The starting design was a 125-residue nanobody directed at a peptidylprolyl isomerase. Every structure here was predicted, and every verdict on binding was computed from those structures rather than measured.

Target sequence: MGLTIEIVAPGDGKTYPRAGDIVSIHYVGTLEDGTQFDSSYDRGRPFQVELGVGAVIKGWEEGVLKLSKGEKAILTIPPNLAYGDEGVPSLIPPNALLKFEMQLLEIHRPVS

Starting nanobody: EVQLVESGGGVVQPGRSLRLSCAASGFTISKYSMHWVRQAPGKGLEWIGNIFVSGYTDYNPSLKSLVTISRDDSTNTLYLQMNSLRAEDTAIYYCARQALGFIPPYGQYGYFDSWGKGTLVTVSS

Structure prediction before any mutation:
């Protein structure tokens, strides 16, 4: 089972992030049963993600590249692209399939 | 062995500026997102900001006008410049290294895999 992406609201269809970009994303992360484990909305600001440096789980690294600016989508991420057999103690059970409803808000491309 | 050592804290008068340093050893600082976090007496941890691998910086909006994060790759050192200090800026200031392959949990700082012991800044007249 691999990453799946369900489009909730299309983006501009033109501006896509790439490795090395820093993106601004609002998201809600839930377990398969709907239990929320994380949300950028609860922190009151979008999350800044540096792509291509291993800073986030593999499912984010792969999935965010497929969203255009402004796009809202639900990413369903299998455990092998997330936290695997170990999970995250007290937060993510072993072998958890994760859902992230996310919106790609901004793309910042630093000068190399 | 990964180590982070903060320095530059002390007692300062309100309205003054202060620059804190964080010396890193055991890893290359420019390969990680590096963060500053503080804890005022009797309060929880407050995220100040970070510098990404690329050198781009992001800040807590409530502190954005008061602080600047930079790093010197040749000395493997992270800096926090603080301006116009006030009594509410009294805190222990920590530098922290963000773990790779991790999405930060909501409201928790457990995703940092290395912390300094902190440096105390007291803003007092």
């Amino acid at each position: 089972m691999g990453l799946t992406i369900e489009i909730v609201a299309p983006g501009d269809g033109k501006t896509y992030p790439r490795a090395g970009d820093i993106v601004s994303i609002h998201y809600v992360g839930t377990l398969e049963d709907g239990t929320q484990f994380d949300s950028s909305y609860d922190r009151g600001r979008p999350f800044q993600v540096e792509l291509g440096v291993g800073a986030v789980i593999k499912g984010w690294e792969e999935g965010v590249l497929k969203l255009s600016k402004g796009e809202k989508a639900i990413l369903t991420i299998p455990p092998n692209l997330a936290y695997g057999d170990e999970g995250v103690p007290s937060l993510i059970p072993p072998n958890a399939l994760l859902k992230f409803e996310m919106q790609l808000l901004e793309i910042h491309r630093p000068v190399s | 062995e990964v180590q982070l050592v903060e320095s530059g804290g002390g007692v300062v008068q309100p309205g003054r500026s202060l620059r804190l340093s964080c010396a890193a050893s055991g890893f290359t600082i420019s390969k990680y997102s590096m963060h500053w976090v503080r804890q005022a007496p009797g309060k929880g941890l407050e995220w100040i900001g970070n510098i990404f691998v690329s050198g781009y910086t992001d800040y807590n909006p409530s502190l954005k006008s008061l602080v600047t994060i930079s790093r010197d790759d040749s000395t493997n050192t992270l800096y926090l410049q603080m301006n116009s200090l006030r009594a509410e800026d009294t805190a222990i200031y920590y530098c922290a290294r963000q773990a790779l392959g991790f999405i930060p949990p909501y409201g928790q700082y457990g995703y940092f895999d290395s912390w300094g012991k902190g440096t105390l800044v007291t803003v007092s007249s």

Residues are numbered sequentially along each chain, not by an antibody scheme.

The nanobody sat on the target mainly through two loops. In CDR2, F52 lay against target I22, Q48 and E50, binder V53 and S54 hydrogen-bonded to target E50, and D58 formed a salt bridge with target R45. In CDR3, G101 and F102 paired backbones with target G54 and A55, while I103 reached into a hydrophobic pocket lined by target V56, I57, W60 and F100. Each step edited the template, meaning the best design so far.

## Step 1: F52→I + S54→A + F102→Y

These edits were predicted to weaken binding greatly. The variant could not be placed on the target with confidence. Binder F52 and S54 had both engaged target E50, and alanine lacks serine's hydrogen-bonding hydroxyl, so a loosened CDR2 was a plausible cause, though no edit was isolated.

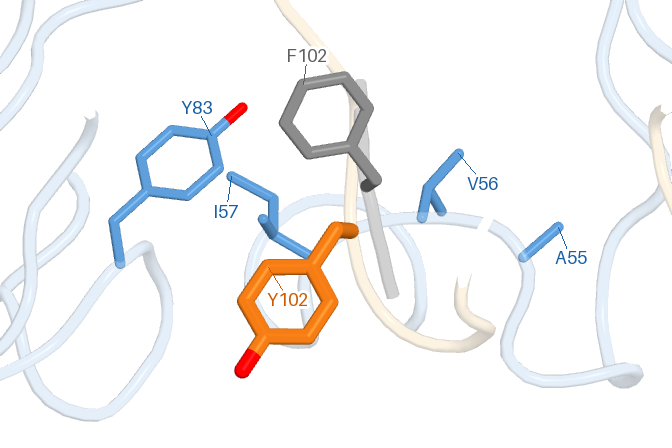
F102→Y, with the old side chain in gray, the new one in orange, and target A55, V56, I57 and Y83 in blue. Here and below, any dashes link polar atoms that lie close in one sampled model; the discussion ignores those that don't recur across predictions.

## Step 2: A99→R

Carrying A99→R, the binder outperformed the template in predicted binding and replaced it. Both side chains only grazed target A55. Elsewhere, binder I103 gained contact with target Y27, and binder L100 lost its packing against target G54. These small shifts did not clearly explain the gain.

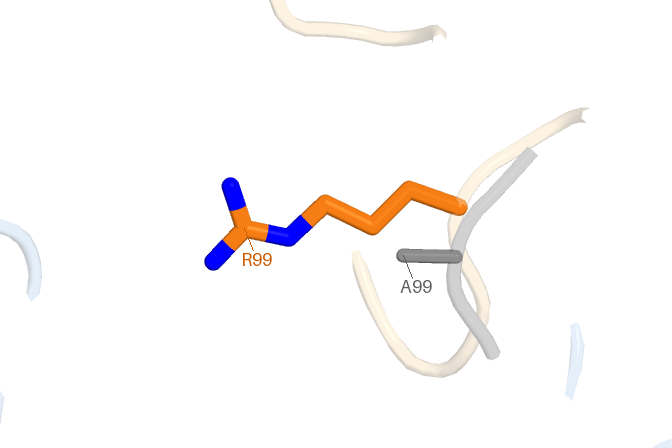
A99→R, with no target residue near enough to be drawn.

## Step 3: V53→Y + P105→G + Y106→L

The computed binding outlook for this set was strongly negative. No reliable pose emerged. In the template, binder V53 had touched target E50 and V53, P105 had rested on target L91, and the Y106 backbone had bonded to target D38. Crowding in CDR2 or a more flexible CDR3 could have contributed.

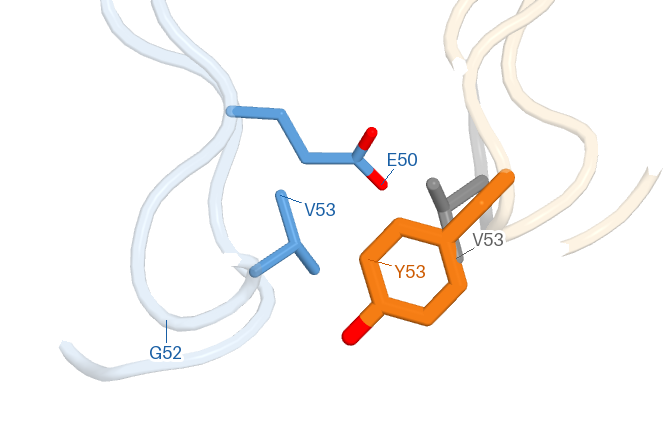
Binder V53→Y laid onto the earlier design's pose, beside target E50, G52 and V53.

## Step 4: P104→L

With leucine swapped in, the nanobody was expected to bind about like the template, which was retained. Proline had contacted target F47 and bonded through its backbone to target R43. Leucine instead met target F37, D38, V88 and L91, apparently an even trade for a largely hydrophobic patch.

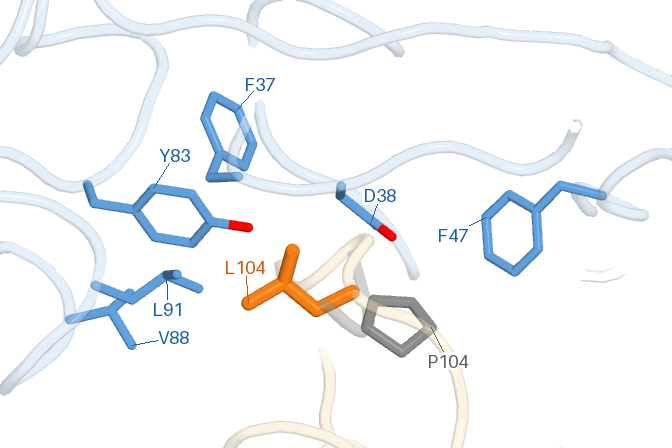
P104→L among target F37, D38, F47, Y83, V88 and L91.

## Step 5: D58→S

Following D58→S, the target was predicted to be bound less well. The salt bridge to target R45 gave way to a hydrogen bond with target Q48. A neutral hydroxyl probably could not make up for the lost charge pair.

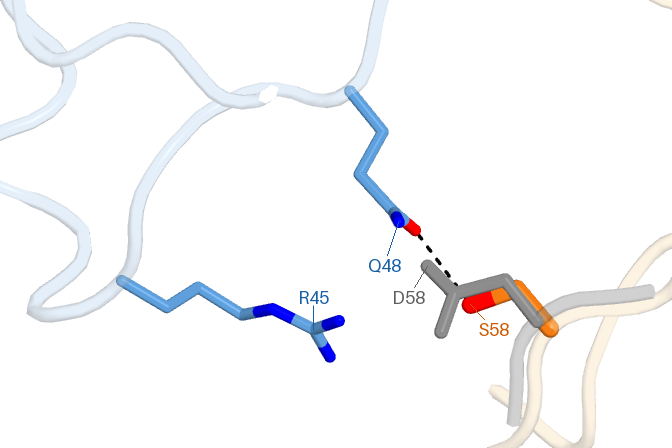
D58→S beside target R45 and Q48.

## Step 6: F52→S

F52→S sharply weakened modelled binding. The phenyl ring had lain against target I22 and E50, and with serine the binder found no dependable placement. This single edit suggested that CDR2 relied on a broad nonpolar surface here.

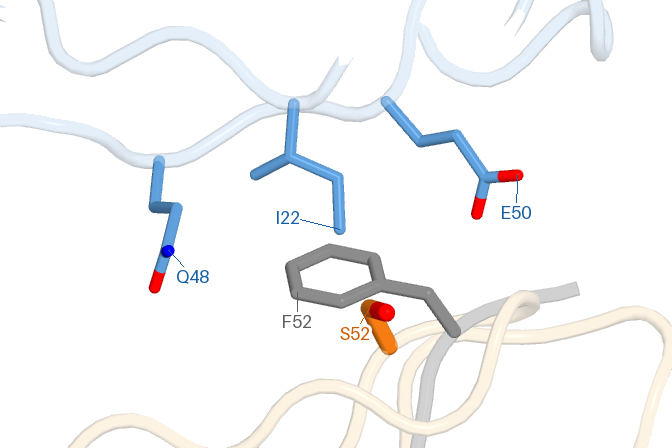
F52→S beside target I22, Q48 and E50.

## Step 7: I103→D

The binder carrying I103→D fell far short of the template in predicted binding. Isoleucine had nestled among target Y27, V56, I57, W60 and F100. Aspartate abandoned all of these, touching target F47 and pairing backbones with target A55. Burying a charge in that hydrophobic pocket was probably too costly.

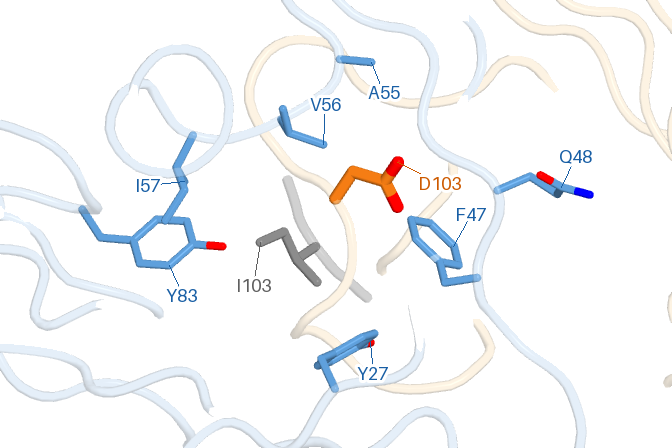
I103→D with target Y27, F47, A55, V56, I57 and Y83.

## Step 8: P104→V + P105→D + G107→Y

The computed outlook for this trio was positive, and it became the template. Binder V104 met target F37, D38 and L91. Binder D105 left proline's contact with target L91 for target F47 and a salt bridge with target R43. Y107 held no steady contact, although binder Y109 now reached target V88 and S90. The gain could not be assigned to any one edit.

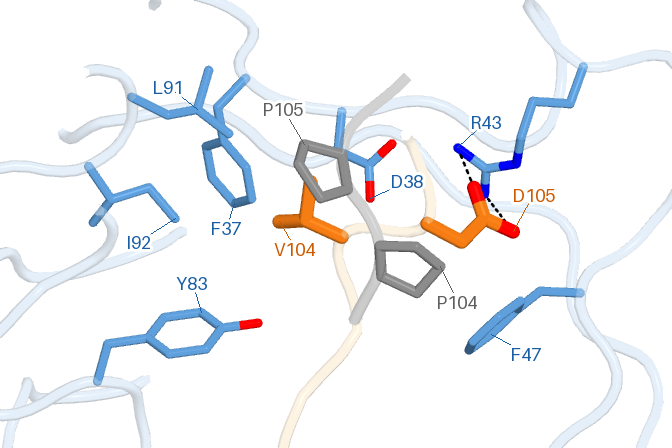
P104→V + P105→D with target F37, D38, R43, F47 and L91.

## Step 9: G101→F + I103→W + D105→Y

With these swapped in, the nanobody ended up a far weaker predicted binder. W103 lost isoleucine's pocket contacts and merely brushed target Y83, suggesting that tryptophan was too large. However, Y105 also gave up the salt bridge to target R43, and F101 kept the backbone bond to target G54 but not A55.

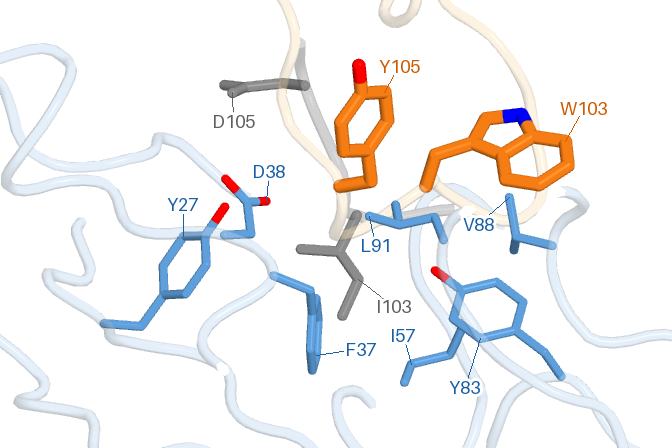
I103→W + D105→Y with target Y27, F37, D38, I57 and Y83.

## Step 10: F52→T + L100→V + V104→R

After these edits, the target was expected to be bound much more poorly. The model gave no trustworthy pose. Losing the F52 ring echoed step 6, and arginine brought a long, charged chain where valine had met target F37, D38 and L91. Either could have hurt, while binder L100 had made little contact to lose.

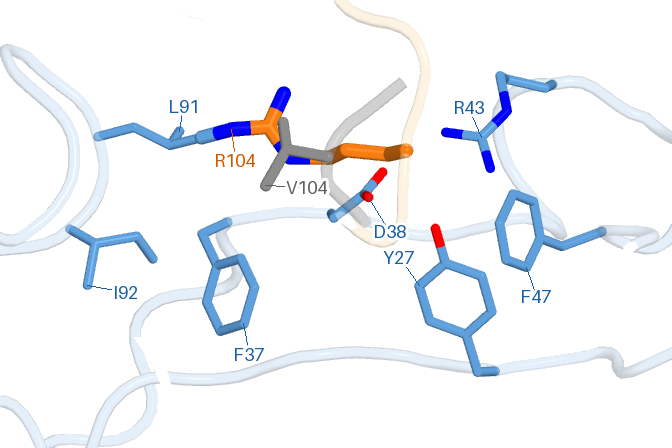
V104→R with target F37, D38, R43, F47 and L91.

## Step 11: V53→R + G101→N + F102→S

This combination greatly weakened computed binding. Binder R53 no longer packed against target E50, and neighbouring S54 lost its hydrogen bonds to that glutamate. N101 dropped the backbone bond to target A55, while S102 exchanged aromatic packing against target Y83 and V88 for polar contacts. With both loops disturbed, the cause remained unresolved.

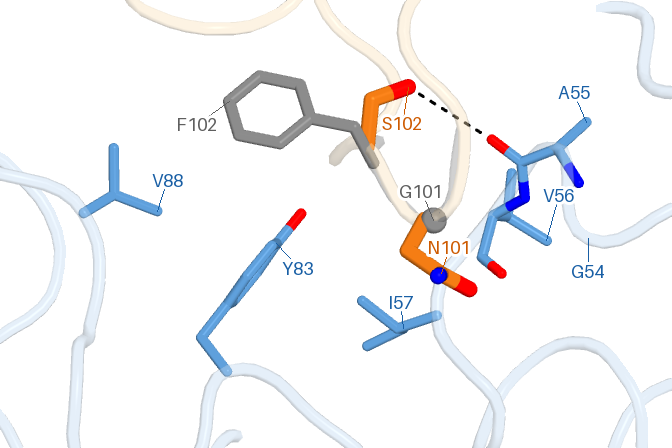
G101→N + F102→S with target G54, A55, Y83 and V88.

## Step 12: S54→L + V104→Y + Y106→R

This variant underperformed the template by a wide margin in predicted binding. Its position on the target was uncertain. Leucine removed the hydroxyl that had bonded to target E50, tyrosine added bulk near target F37 and L91, and arginine put a positive charge where Y106 had lain against target R43. Any of these might have been responsible.

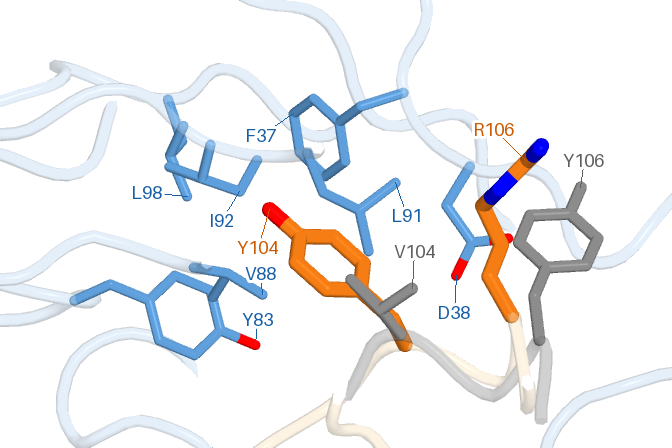
V104→Y + Y106→R with target F37, D38, Y83, V88 and L91.

## Step 13: L100→K

The modelled outlook for L100→K was neutral, so the template stayed. Leucine had only skimmed target V53, G54 and A55. Lysine hydrogen-bonded to the backbone of target V53 and rested on target G54, perhaps gaining little because water competes for such bonds.

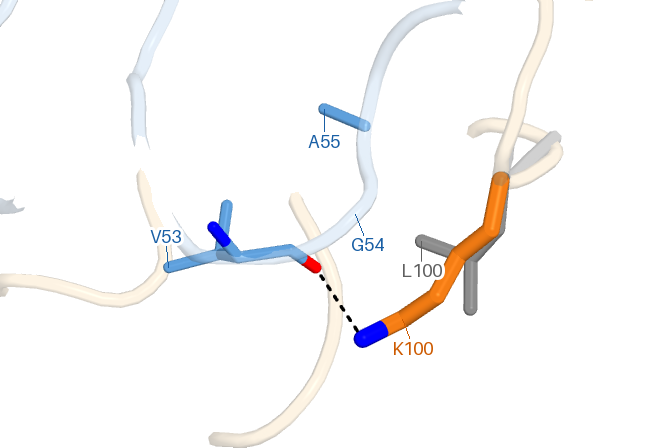
L100→K beside target V53, G54 and A55.

## Step 14: D58→F

Swapping in phenylalanine left a much weaker predicted binder. The ring leaned on target Q48, but the salt bridge to target R45 vanished, and binder Y109 lost contact with target V88 and S90. Together with step 5, this pointed to the value of a negative charge at binder position 58.

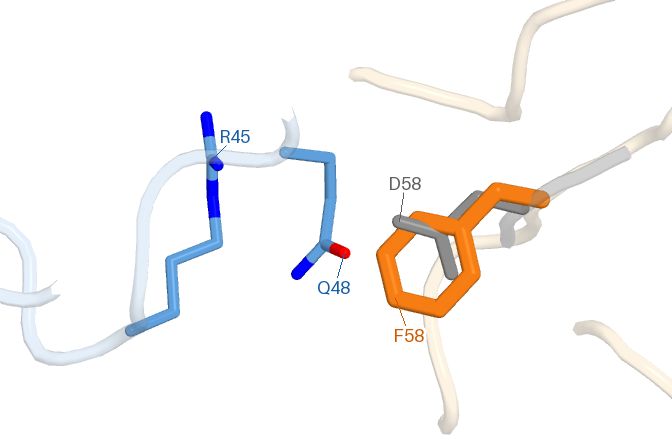
D58→F beside target R45 and Q48.

## Step 15: D105→P

Following D105→P, the target was predicted to be bound better, and the edit was carried forward. The restored proline still touched target R43 and F47, without the salt bridge, and binder Y106 gained a hydrogen bond to target R43. Proline's rigid ring may have shaped the loop in a way that outweighed the lost charge pair.

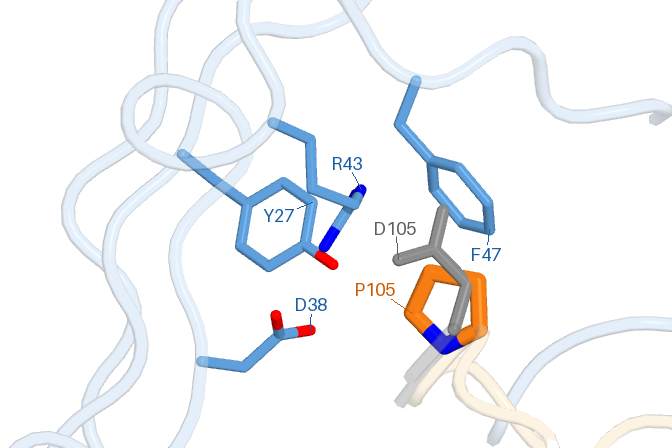
D105→P with target Y27, D38, R43 and F47.

## Step 16: V53→Y

V53→Y in the binder severely weakened predicted binding. Valine had fitted against target E50 and V53, whereas tyrosine yielded no convincing pose. The site probably lacked room for a large side chain, consistent with the tyrosine in step 3 and the arginine in step 11.

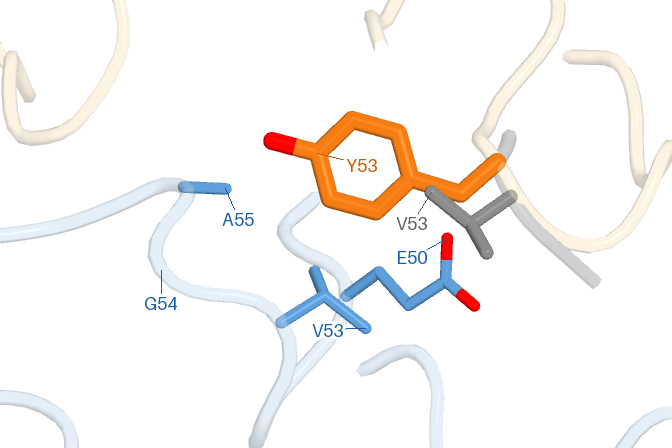
Binder V53→Y beside target E50, V53, G54 and A55.

## Step 17: L100→K + I103→V + V104→L

The binder carrying these edits outperformed the template in computed binding and took its place. K100 again bonded to the backbone of target V53. V103 lost target F47 but kept the pocket formed by target V56, I57, W60 and F100. L104 retained target F37 and L91 and added target D38, Y83 and V88. Since K100 and L104 had each been neutral in earlier templates, the gain may have come from V103 or from the combination.

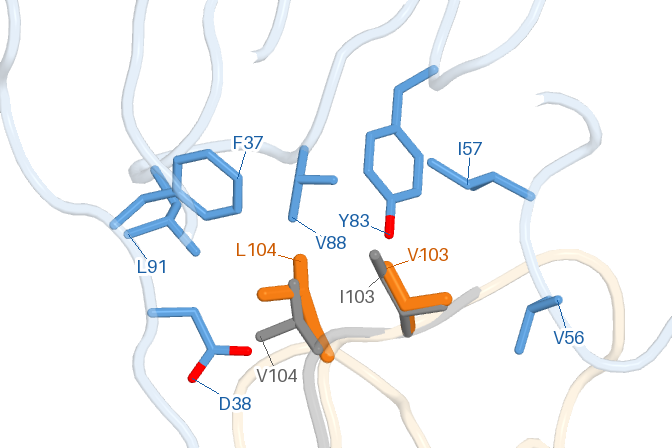
I103→V + V104→L with target F37, D38, V56, I57, Y83, V88 and L91.

## Final design

The step 17 design was the best overall, with a confidently modelled interface and far better predicted binding than the start. Its net edits were A99→R + L100→K + I103→V + P104→L + G107→Y, all in CDR3.

Final sequence: EVQLVESGGGVVQPGRSLRLSCAASGFTISKYSMHWVRQAPGKGLEWIGNIFVSGYTDYNPSLKSLVTISRDDSTNTLYLQMNSLRAEDTAIYYCARQRKGFVLPYYQYGYFDSWGKGTLVTVSS

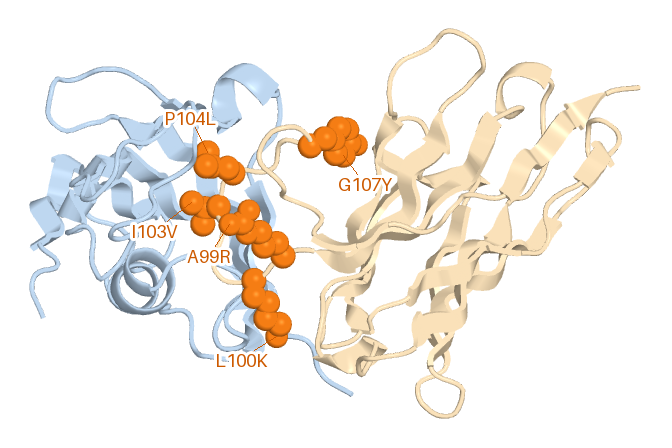
The final complex, with the target in pale blue, the binder in pale orange and side chains that differ from the start as orange spheres.

In the binder's CDR2, the predictions favored an aromatic ring at 52, a compact valine at 53, a serine at 54 bonding to target E50, and an acid at 58 facing target R45.

In CDR3, they favored G101 and F102 pairing with the target backbone, a modest branched hydrophobe at 103 in the pocket around target W60, and an aliphatic residue at 104 against target F37 and L91. Proline at 105 and tyrosine at 106 completed the interface beside target R43.

The clearest things to avoid were a small polar residue at 52, bulk at 53, loss of the acid at 58 and a negative charge at 103. Tryptophan at 103 and arginine or tyrosine at 104 also looked unfavorable, but were seen only alongside other edits.